User: The target is a bacterial acylphosphatase: MIARHLIVRGRVQGVGYRYWTEDRARAAGLTGWVRNRPDGTVEIVAEGEETAIAAFIDACRDGPSGARVEAVEATDLPPVGTTGFERRTTG
The starting antibody Fv is: VH: QVQLVQSGAEVKKPGASVKVSCKASGYIFIDFSMHWVRQAPGQGLEWMGRIGPGKGKTKYAPRLQDRVTMTRDTSTSTVYMELSSLRSEDTAVYYCARYNIYTIAYWGQGTTVTVSS VL: DVVMTQSPLSLPVTLGQPASISCKSSQSLLLSNDTDLLNWFQQRPGQSPRRLIYEGSNLDSGVPDRFSGSGSGTDFTLKISRVEAEDVGVYYCMQDLDFTYTFGQGTRLEIK

Predicted starting complex, target first:
């Protein structure tokens, strides 16, 4: 059980990235959240099994077909036992 | 430190192909896209295309789409740009450039490719 | 395709005097969140390009504040308030609105 913080950069807002992320995370059994940031990035927190998190990060590097992903930077977080995966409002 | 070190100069004949390499260090290679930009002698910059993070989806400039291929080797952190069916107007300095916050910002030293008969 | 047109293409300037470079886009570069996807690069003689300005008007780290960017939509300007010898080189605008990037033709700044 691990947690990761991701910043996704490029043309990644307004292209369905958050809905795509939510769908992928839930299918992988991950908990956490995704939101747009005012700087044009997508911010993700994901918690779950190590192999599921690794595969999820790989998927985020590709993104949905409408996105132009230029970078994904992941950093470690302590897991806190969250439940569910939600889309958050911009912030 | 982010470093991009390109392969050495090339001299080619018309009709041949060239493959320029760009070895990256100082960051997690698959986390960032890599772009290629060329500059003919005395001319401006021309964006050639990019290879994305992760699985490396490519997008090429329409003018070059039928002749350019970008690949990479993640085990050596190296990106390649191959240009086929070379013409004299392909004589240029070829740069790799890595995305950094907002747009491309880190540039390799450039590789001179000369196409002459 | 987004076409970027710079003027002038050659810009001789006296040391210490201001310089101004225009860049026009064939389409608006303004996103709905009021961000302009227009960037400026400098290329000094014999060197690789250097990013100066991103998103129309924001100076990149380490760029002197005598450089400024302005404009929005289709019309953009790079200004140098007082030209110094190290400012010699070619200046390029670049758009990154679409999946493809395009550069302007470049403006060669020289000291006269």
């Amino acid at each position: 059980m691990i947690a990761r913080h991701l910043i996704v950069r490029g043309r990644v807002q307004g292209v369905g990235y958050r809905y795509w992320t939510e769908d992928r995370a839930r299918a992988a059994g991950l908990t956490g959240w995704v939101r747009n940031r005012p700087d044009g990035t997508v911010e993700i927190v994901a918690e779950g099994e190590e192999t599921a998190i690794a595969a999820f990060i790989d998927a985020c590097r590709d993104g949905p077909s409408g996105a132009r992903v230029e970078a994904v930077e992941a950093t470690d977080l302590p897991p806190v036992g969250t439940t569910g995966f939600e889309r958050r409002t911009t912030g | 430190q982010v470093q991009l070190v390109q392969s050495g100069a090339e001299v080619k004949k018309p009709g041949a192909s060239v493959k320029v390499s760009c070895k990256a260090s100082g960051y997690i290679f698959i986390d960032f896209s890599m772009h290629w930009v060329r500059q003919a002698p005395g001319q401006g910059l021309e964006w050639m295309g990019r290879i994305g993070p992760g699985k490396g989806k490519t997008k090429y400039a329409p003018r070059l789409q039928d002749r350019v291929t970008m690949t990479r080797d993640t085990s050596t952190s190296t990106v390649y740009m191959e240009l086929s069916s070379l013409r004299s107007e392909d004589t240029a300095v070829y740069y790799c450039a890595r995305y950094n916050i907002y747009t491309i910002a880190y540039w390799g030293q450039g590789t001179t490719v000369t196409v002459s008969s | 395709d987004v076409v970027m047109t710079q003027s002038p293409l050659s810009l001789p300037v006296t040391l210490g005097q201001p310089a101004s470079i225009s860049c026009k886009s064939s389409q608006s570069l303004l996103l709905s969140n009021d961000t302009d996807l227009l960037n400026w690069f400098q290329q000094r003689p014999g060197q690789s390009p250097r990013r100066l300005i991103y998103e129309g008007s924001n100076l990149d780290s380490g760029v002197p504040d005598r450089f400024s960017g302005s404009g929005s939509g289709t019309d953009f300007t790079l200004k140098i308030s007082r030209v110094e010898a190290e400012d010699v080189g070619v200046y390029y605008c670049m758009q990154d609105l679409d999946f493809t990037y395009t550069f302007g033709q470049g403006t060669r700044l020289e000291i006269k």

Model: All structures and binding outcomes here are computed predictions of the interface and its quality, with no experiment behind them.

User: With each chain numbered sequentially, what does heavy Pro53Tyr do in the first round?

Model: Predicted binding is far weaker. In the parent, meaning the best design so far, this CDR-H2 proline rests against target Val69 and Glu70. With tyrosine, the antibody has no reliable placement on the target. Proline is compact and restricts the backbone, so a large aromatic residue may both crowd the site and alter the loop. The starting design remains the parent.

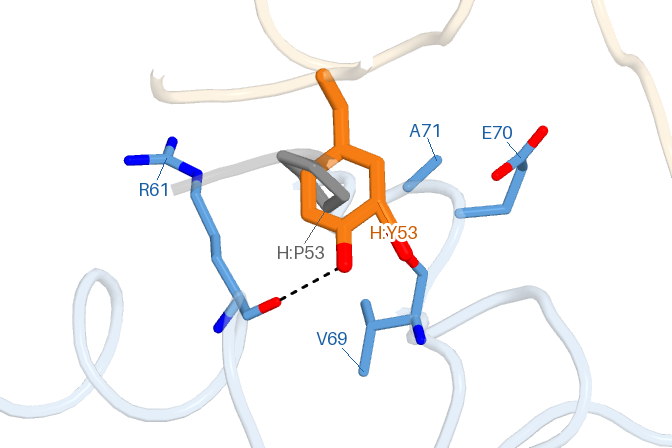
Heavy Pro53Tyr is shown with the old side chain in gray, the new one in orange, and target Arg61, Val69, Glu70 and Ala71 in blue. Throughout, dashed lines are the polar contacts of just the one model drawn; the discussion ignores those that don't recur across predictions.

User: What about heavy Tyr102Ala?

Model: It outperforms the parent in silico. Neither side chain at this CDR-H3 position touches the target consistently. Elsewhere, heavy Lys55 gains a salt bridge with target Asp62, while light Asp98 loses a backbone hydrogen bond to target Arg68. The benefit seems indirect, perhaps because removing the ring lets the loops settle differently. Heavy Ala102 is carried forward in the new parent.

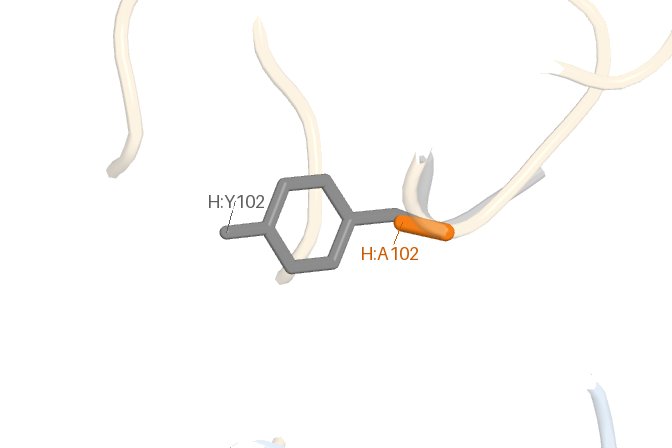
Heavy Tyr102Ala is shown with no target residue near enough to draw.

User: How does heavy Tyr99Pro fare?

Model: It is predicted to destabilize the complex severely. The CDR-H3 tyrosine lies against target Arg9, Glu70 and Ala71, whereas proline reaches only Glu70. The salt bridge from heavy Lys55 to target Asp62 also disappears. The light chain gains contacts with target Ala67 and Arg68, but these apparently cannot make up for the broad surface the ring covers. Tyrosine stays.

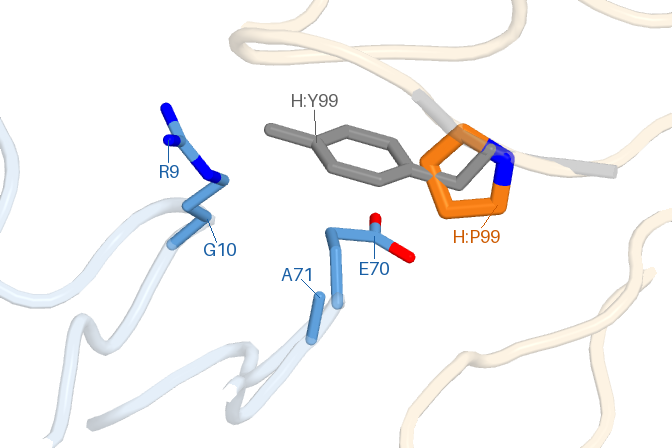
Heavy Tyr99Pro appears beside target Arg9, Gly10, Glu70 and Ala71.

User: What happens with light Asp96Trp?

Model: Predicted binding is sharply reduced. In the parent, this CDR-L3 aspartate forms salt bridges with target Arg11 and Arg68. The tryptophan variant yields no trustworthy bound arrangement. A small, negative side chain suits these positive arginines, and a bulky neutral ring probably sacrifices both charge pairing and fit. The replacement is dropped.

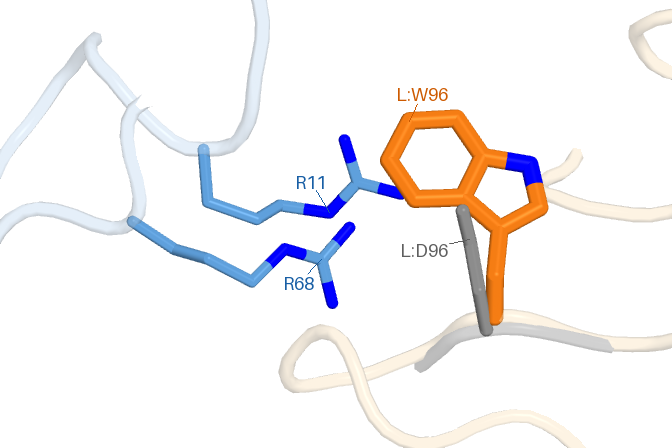
Light Asp96Trp is overlaid on the parent's pose, with target Arg11 and Arg68.

User: And heavy Gly54Ala?

Model: It underperforms by a wide margin in silico. The CDR-H2 glycine only grazes target Arg61 and Asp62, while alanine presses against Arg61. Closer contact need not be favorable: the methyl group may crowd the target, or the loop may need backbone angles that glycine adopts more easily. The parent keeps glycine.

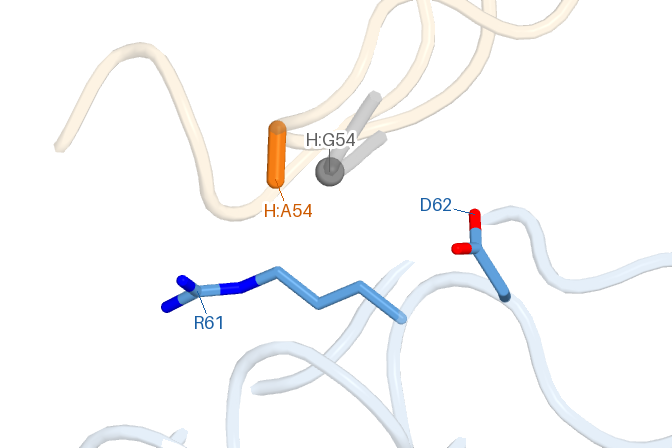
Heavy Gly54Ala is drawn with target Arg61 and Asp62.

User: What does heavy Tyr99Phe do?

Model: Predicted binding is much weaker. Tyrosine's packing against target Arg9, Glu70 and Ala71 is lost, and phenylalanine holds no lasting contact. The side chains differ only by a hydroxyl, which may help position the ring or suit these polar surroundings. No hydrogen bond from that hydroxyl to the target is evident, so the mechanism is uncertain. Tyrosine is retained.

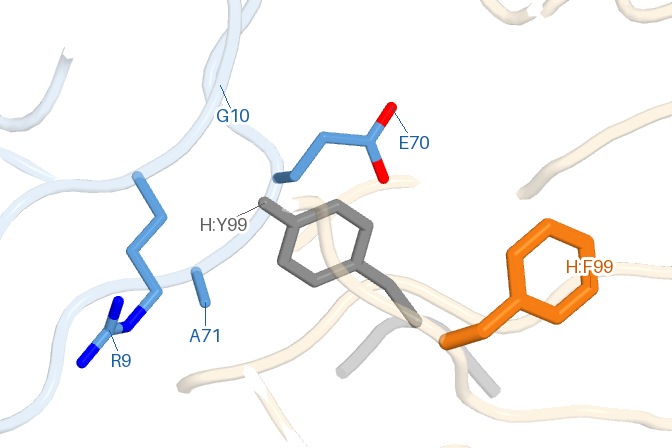
Heavy Tyr99Phe is shown near target Arg9, Gly10, Glu70 and Ala71.

User: How about heavy Arg50Leu?

Model: This replacement is predicted to destabilize the complex greatly. The CDR-H2 arginine lies against target Glu70 and forms a salt bridge with it. Leucine, shorter and nonpolar, does not engage the target consistently. Light Tyr101 gains a hydrogen bond to the same glutamate, but that is probably a poor substitute for a positive partner. Arginine stays.

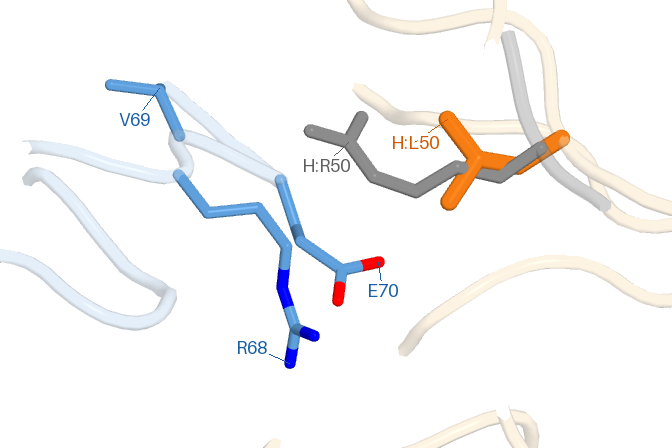
Heavy Arg50Leu appears with target Arg68, Val69 and Glu70.

User: What comes of heavy Pro53Glu?

Model: It heavily underperforms the parent in silico. Proline's fit against target Val69 and Glu70 gives way to a complex that cannot be modelled with confidence. Repulsion from Glu70 could contribute, but neutral tyrosine also fares poorly here, so losing proline's compact, constrained shape is the likelier common cause. The parent is unchanged.

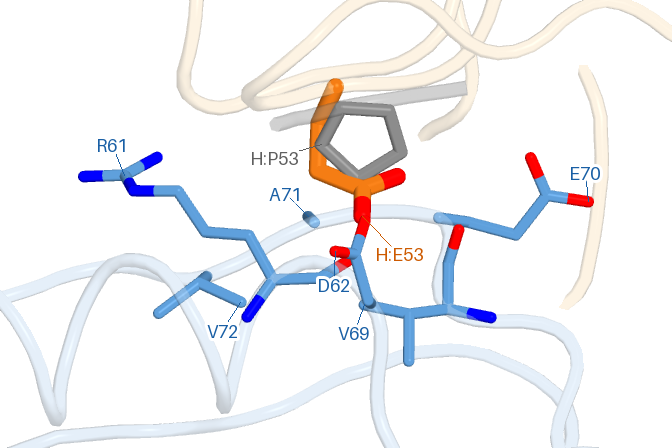
Heavy Pro53Glu is shown among target Arg61, Asp62 and Val69 through Val72.

User: What is the result for heavy Ile30Trp?

Model: Predicted binding is reduced. Both residues at this CDR-H1 position lean on target Arg61, so the differences lie elsewhere. Heavy Ser33 gains a hydrogen bond to the backbone of target Glu70, heavy Pro53 meets target Arg61, and light Asp98 regains its backbone bond to target Arg68. However, heavy Lys55 loses its salt bridge with target Asp62, and heavy Tyr99 leaves target Ala71. The larger ring may nudge the interface into a less favorable arrangement. Isoleucine is kept.

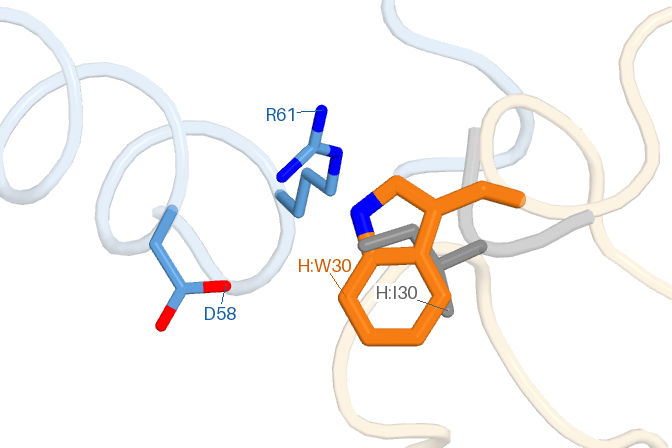
Heavy Ile30Trp is drawn beside target Asp58 and Arg61.

User: And light Leu31Ala?

Model: Predicted binding is stronger. Neither leucine nor alanine at this CDR-L1 position makes lasting contact with the target, so the contacts do not explain the gain. An effect on the loop's shape is possible. The parent now carries light Ala31 along with heavy Ala102.

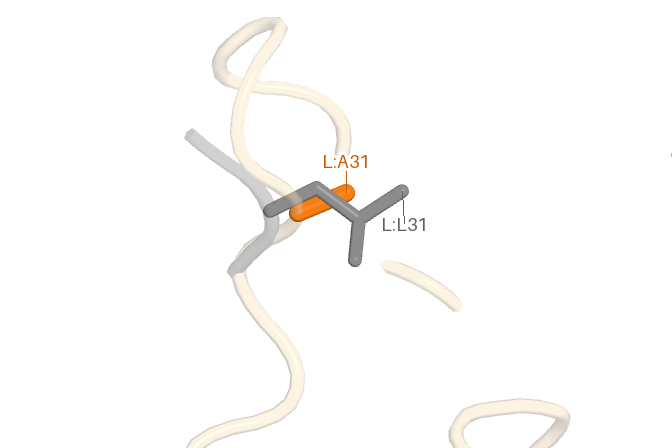
Light Leu31Ala is shown without target residues, as none lies close enough.

User: How does light Leu37Tyr compare with that parent?

Model: It underperforms in silico. This CDR-L1 residue sits against target Arg11 as either leucine or tyrosine. The variant adds a hydrogen bond from light Asn33 to target Gln13, a backbone hydrogen bond from light Asp96 to target Arg68, and packing of light Phe99 against target Ala67. These gains do not account for the decline, though the larger ring may fit less comfortably. Leucine stays.

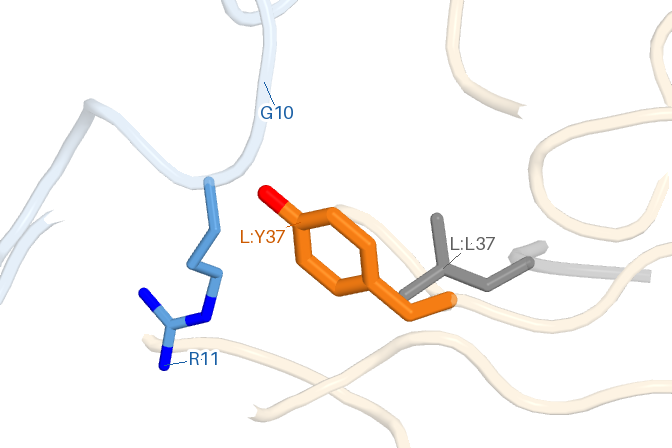
Light Leu37Tyr appears next to target Gly10 and Arg11.

User: What does heavy Gly54Ala do on the current parent?

Model: Once more, predicted binding is far weaker. Glycine brushes target Arg61 and Asp62, and this time the alanine variant finds no dependable docking position. A large penalty in both backgrounds supports the inference that the loop needs glycine's small size or backbone freedom. The replacement is not kept.

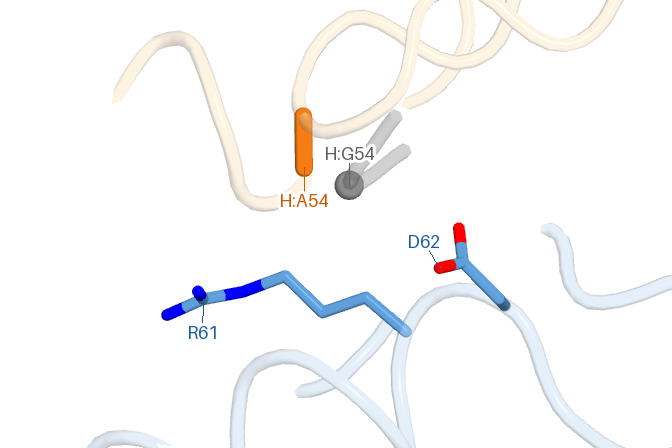
Heavy Gly54Ala is overlaid on the parent's pose, with target Arg61 and Asp62.

User: What about light Asn33Asp?

Model: It is predicted to destabilize the complex substantially. The CDR-L1 asparagine skims target Pro38, Asp39 and Gly40, whereas aspartate makes only a glancing contact with target Gln13. The shapes are similar, but the new negative charge may be repelled by target Asp39, which would make even a marginal position sensitive. The parent retains asparagine.

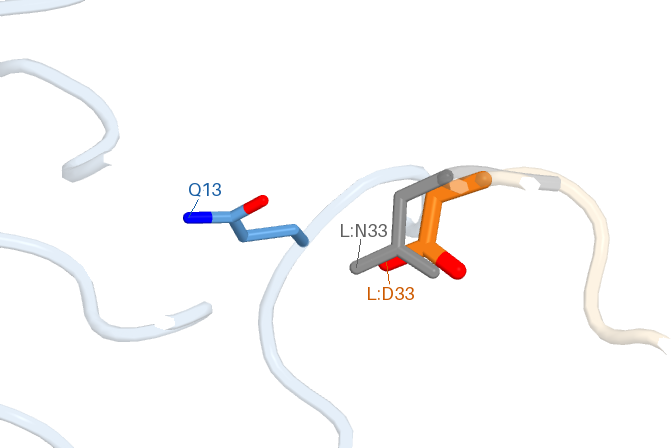
Light Asn33Asp is shown near target Gln13, with the parent overlaid on the new pose.

User: How does light Asp98Leu turn out?

Model: Predicted binding is greatly reduced. In the current parent, this CDR-L3 aspartate makes a backbone hydrogen bond to target Arg68. Leucine has no persistent contact, the antibody shifts on the target, and heavy Lys55 loses its backbone hydrogen bond to target Asp62. Leucine has the same backbone groups, so aspartate's side chain may matter by shaping the loop or complementing the nearby positive charge. Aspartate stays.

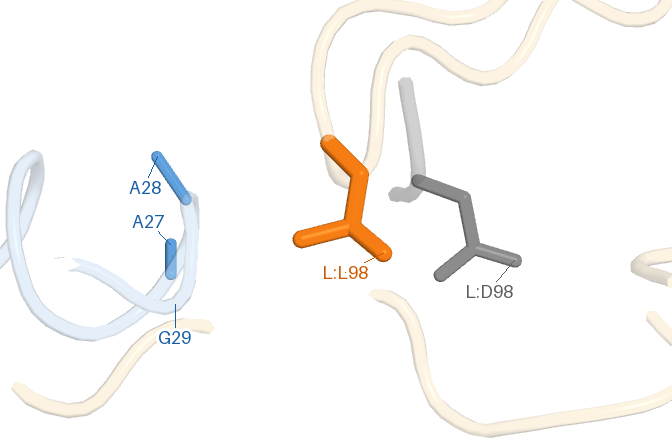
Light Asp98Leu is shown near target Ala27, Ala28 and Gly29, with the parent overlaid on the new pose.

User: And light Asp96Trp in this background?

Model: It again underperforms severely in silico. Here the aspartate makes a backbone hydrogen bond to target Arg11 as well as salt bridges with Arg11 and Arg68. With tryptophan, no credible binding mode emerges. This reinforces the idea that these arginines favor a small acidic partner, and the parent stands.

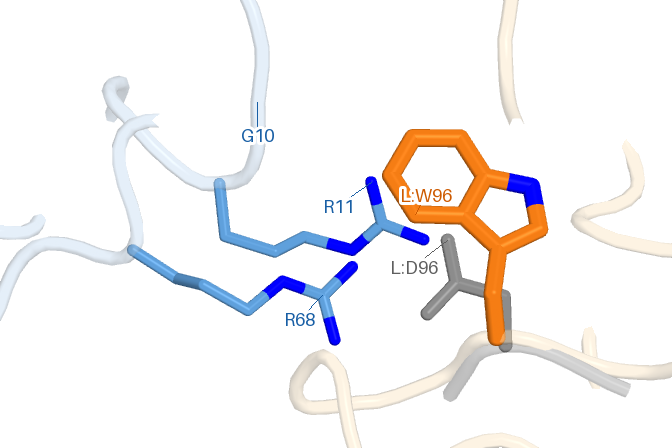
Light Asp96Trp is overlaid on the parent's pose, with target Gly10, Arg11 and Arg68.

User: What happens with heavy Arg50Asn?

Model: Predicted binding is weaker. Arginine hydrogen-bonds to the backbone of target Val69 and both packs and pairs its charge with target Glu70. Asparagine scarcely reaches that glutamate. The penalty is smaller than leucine's, perhaps because a polar amide is better tolerated, although the parents differ. Both rounds suggest that length and positive charge matter, and arginine is kept.

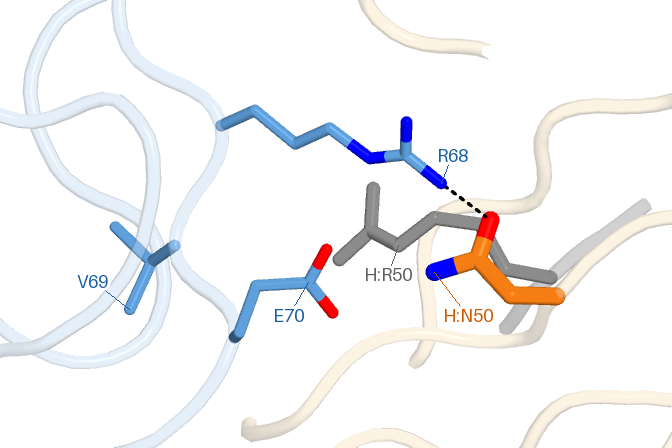
Heavy Arg50Asn is drawn with target Arg68, Val69 and Glu70.

User: What does heavy Tyr99Pro do on this parent?

Model: It is predicted to destabilize the complex strongly, as before. Tyrosine spans target Arg9, Glu70 and Ala71, and proline keeps only Glu70. Proline may also distort CDR-H3, but the phenylalanine result suggests that the whole tyrosine side chain matters, hydroxyl included. The replacement is dropped.

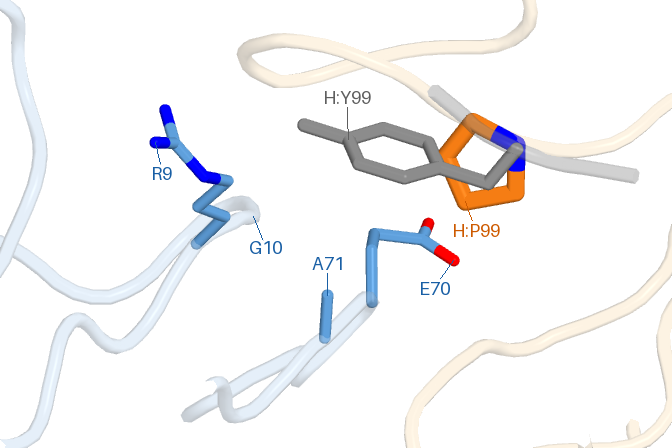
Heavy Tyr99Pro is shown alongside target Arg9, Gly10, Glu70 and Ala71.

User: Which design is best overall?

Model: The design with heavy Tyr102Ala/light Leu31Ala far outperforms the start in silico, and its interface is predicted with confidence. Its sequence is: VH: QVQLVQSGAEVKKPGASVKVSCKASGYIFIDFSMHWVRQAPGQGLEWMGRIGPGKGKTKYAPRLQDRVTMTRDTSTSTVYMELSSLRSEDTAVYYCARYNIATIAYWGQGTTVTVSS VL: DVVMTQSPLSLPVTLGQPASISCKSSQSLLASNDTDLLNWFQQRPGQSPRRLIYEGSNLDSGVPDRFSGSGSGTDFTLKISRVEAEDVGVYYCMQDLDFTYTFGQGTRLEIK

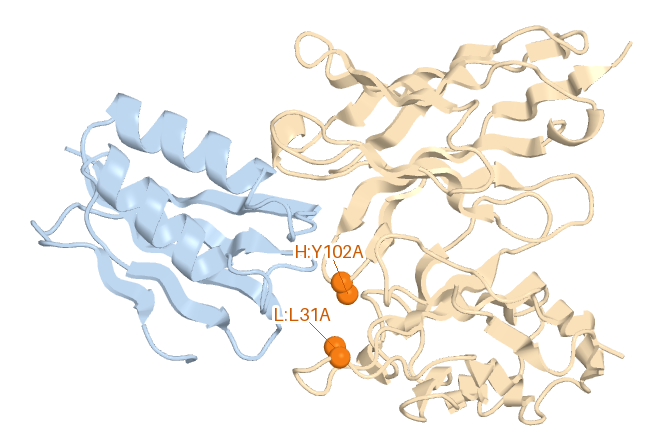
The final complex shows the target in pale blue and the antibody in pale orange, with heavy Tyr102Ala/light Leu31Ala as orange spheres.

User: What does this target want from a binder?

Model: The predictions favor matched charges around a close fit to the target strand running from Glu70 to Glu73. Target Glu70 takes a long, positive partner in heavy Arg50 and hydrogen bonds from heavy Ser33 and His35. Heavy Asp31 and Ser33 pair backbone to backbone with target Val72 and Glu70, while heavy Phe32, Pro53 and Tyr99 cover the strand. Nearby, heavy Asp31 and Ile30 meet target Arg61, and heavy Lys55 and Lys57 engage target Asp62. Several of these positions are never varied, so their roles rest on modelled contacts alone.

On the light chain, the predictions favor aspartates at 96 and 98 near target Arg11 and Arg68, with Leu37 and Phe99 supplying nonpolar packing. They also favor alanine at heavy 102 and light 31, where trimming side chains that lack steady target contact appears to help indirectly.

They disfavor replacing heavy Pro53, Gly54 or Tyr99, removing the charge at heavy 50, light 96 or light 98, placing an acid at light 33, and putting aromatic rings at heavy 30 or light 37, where aliphatic side chains already fit against the target's arginines.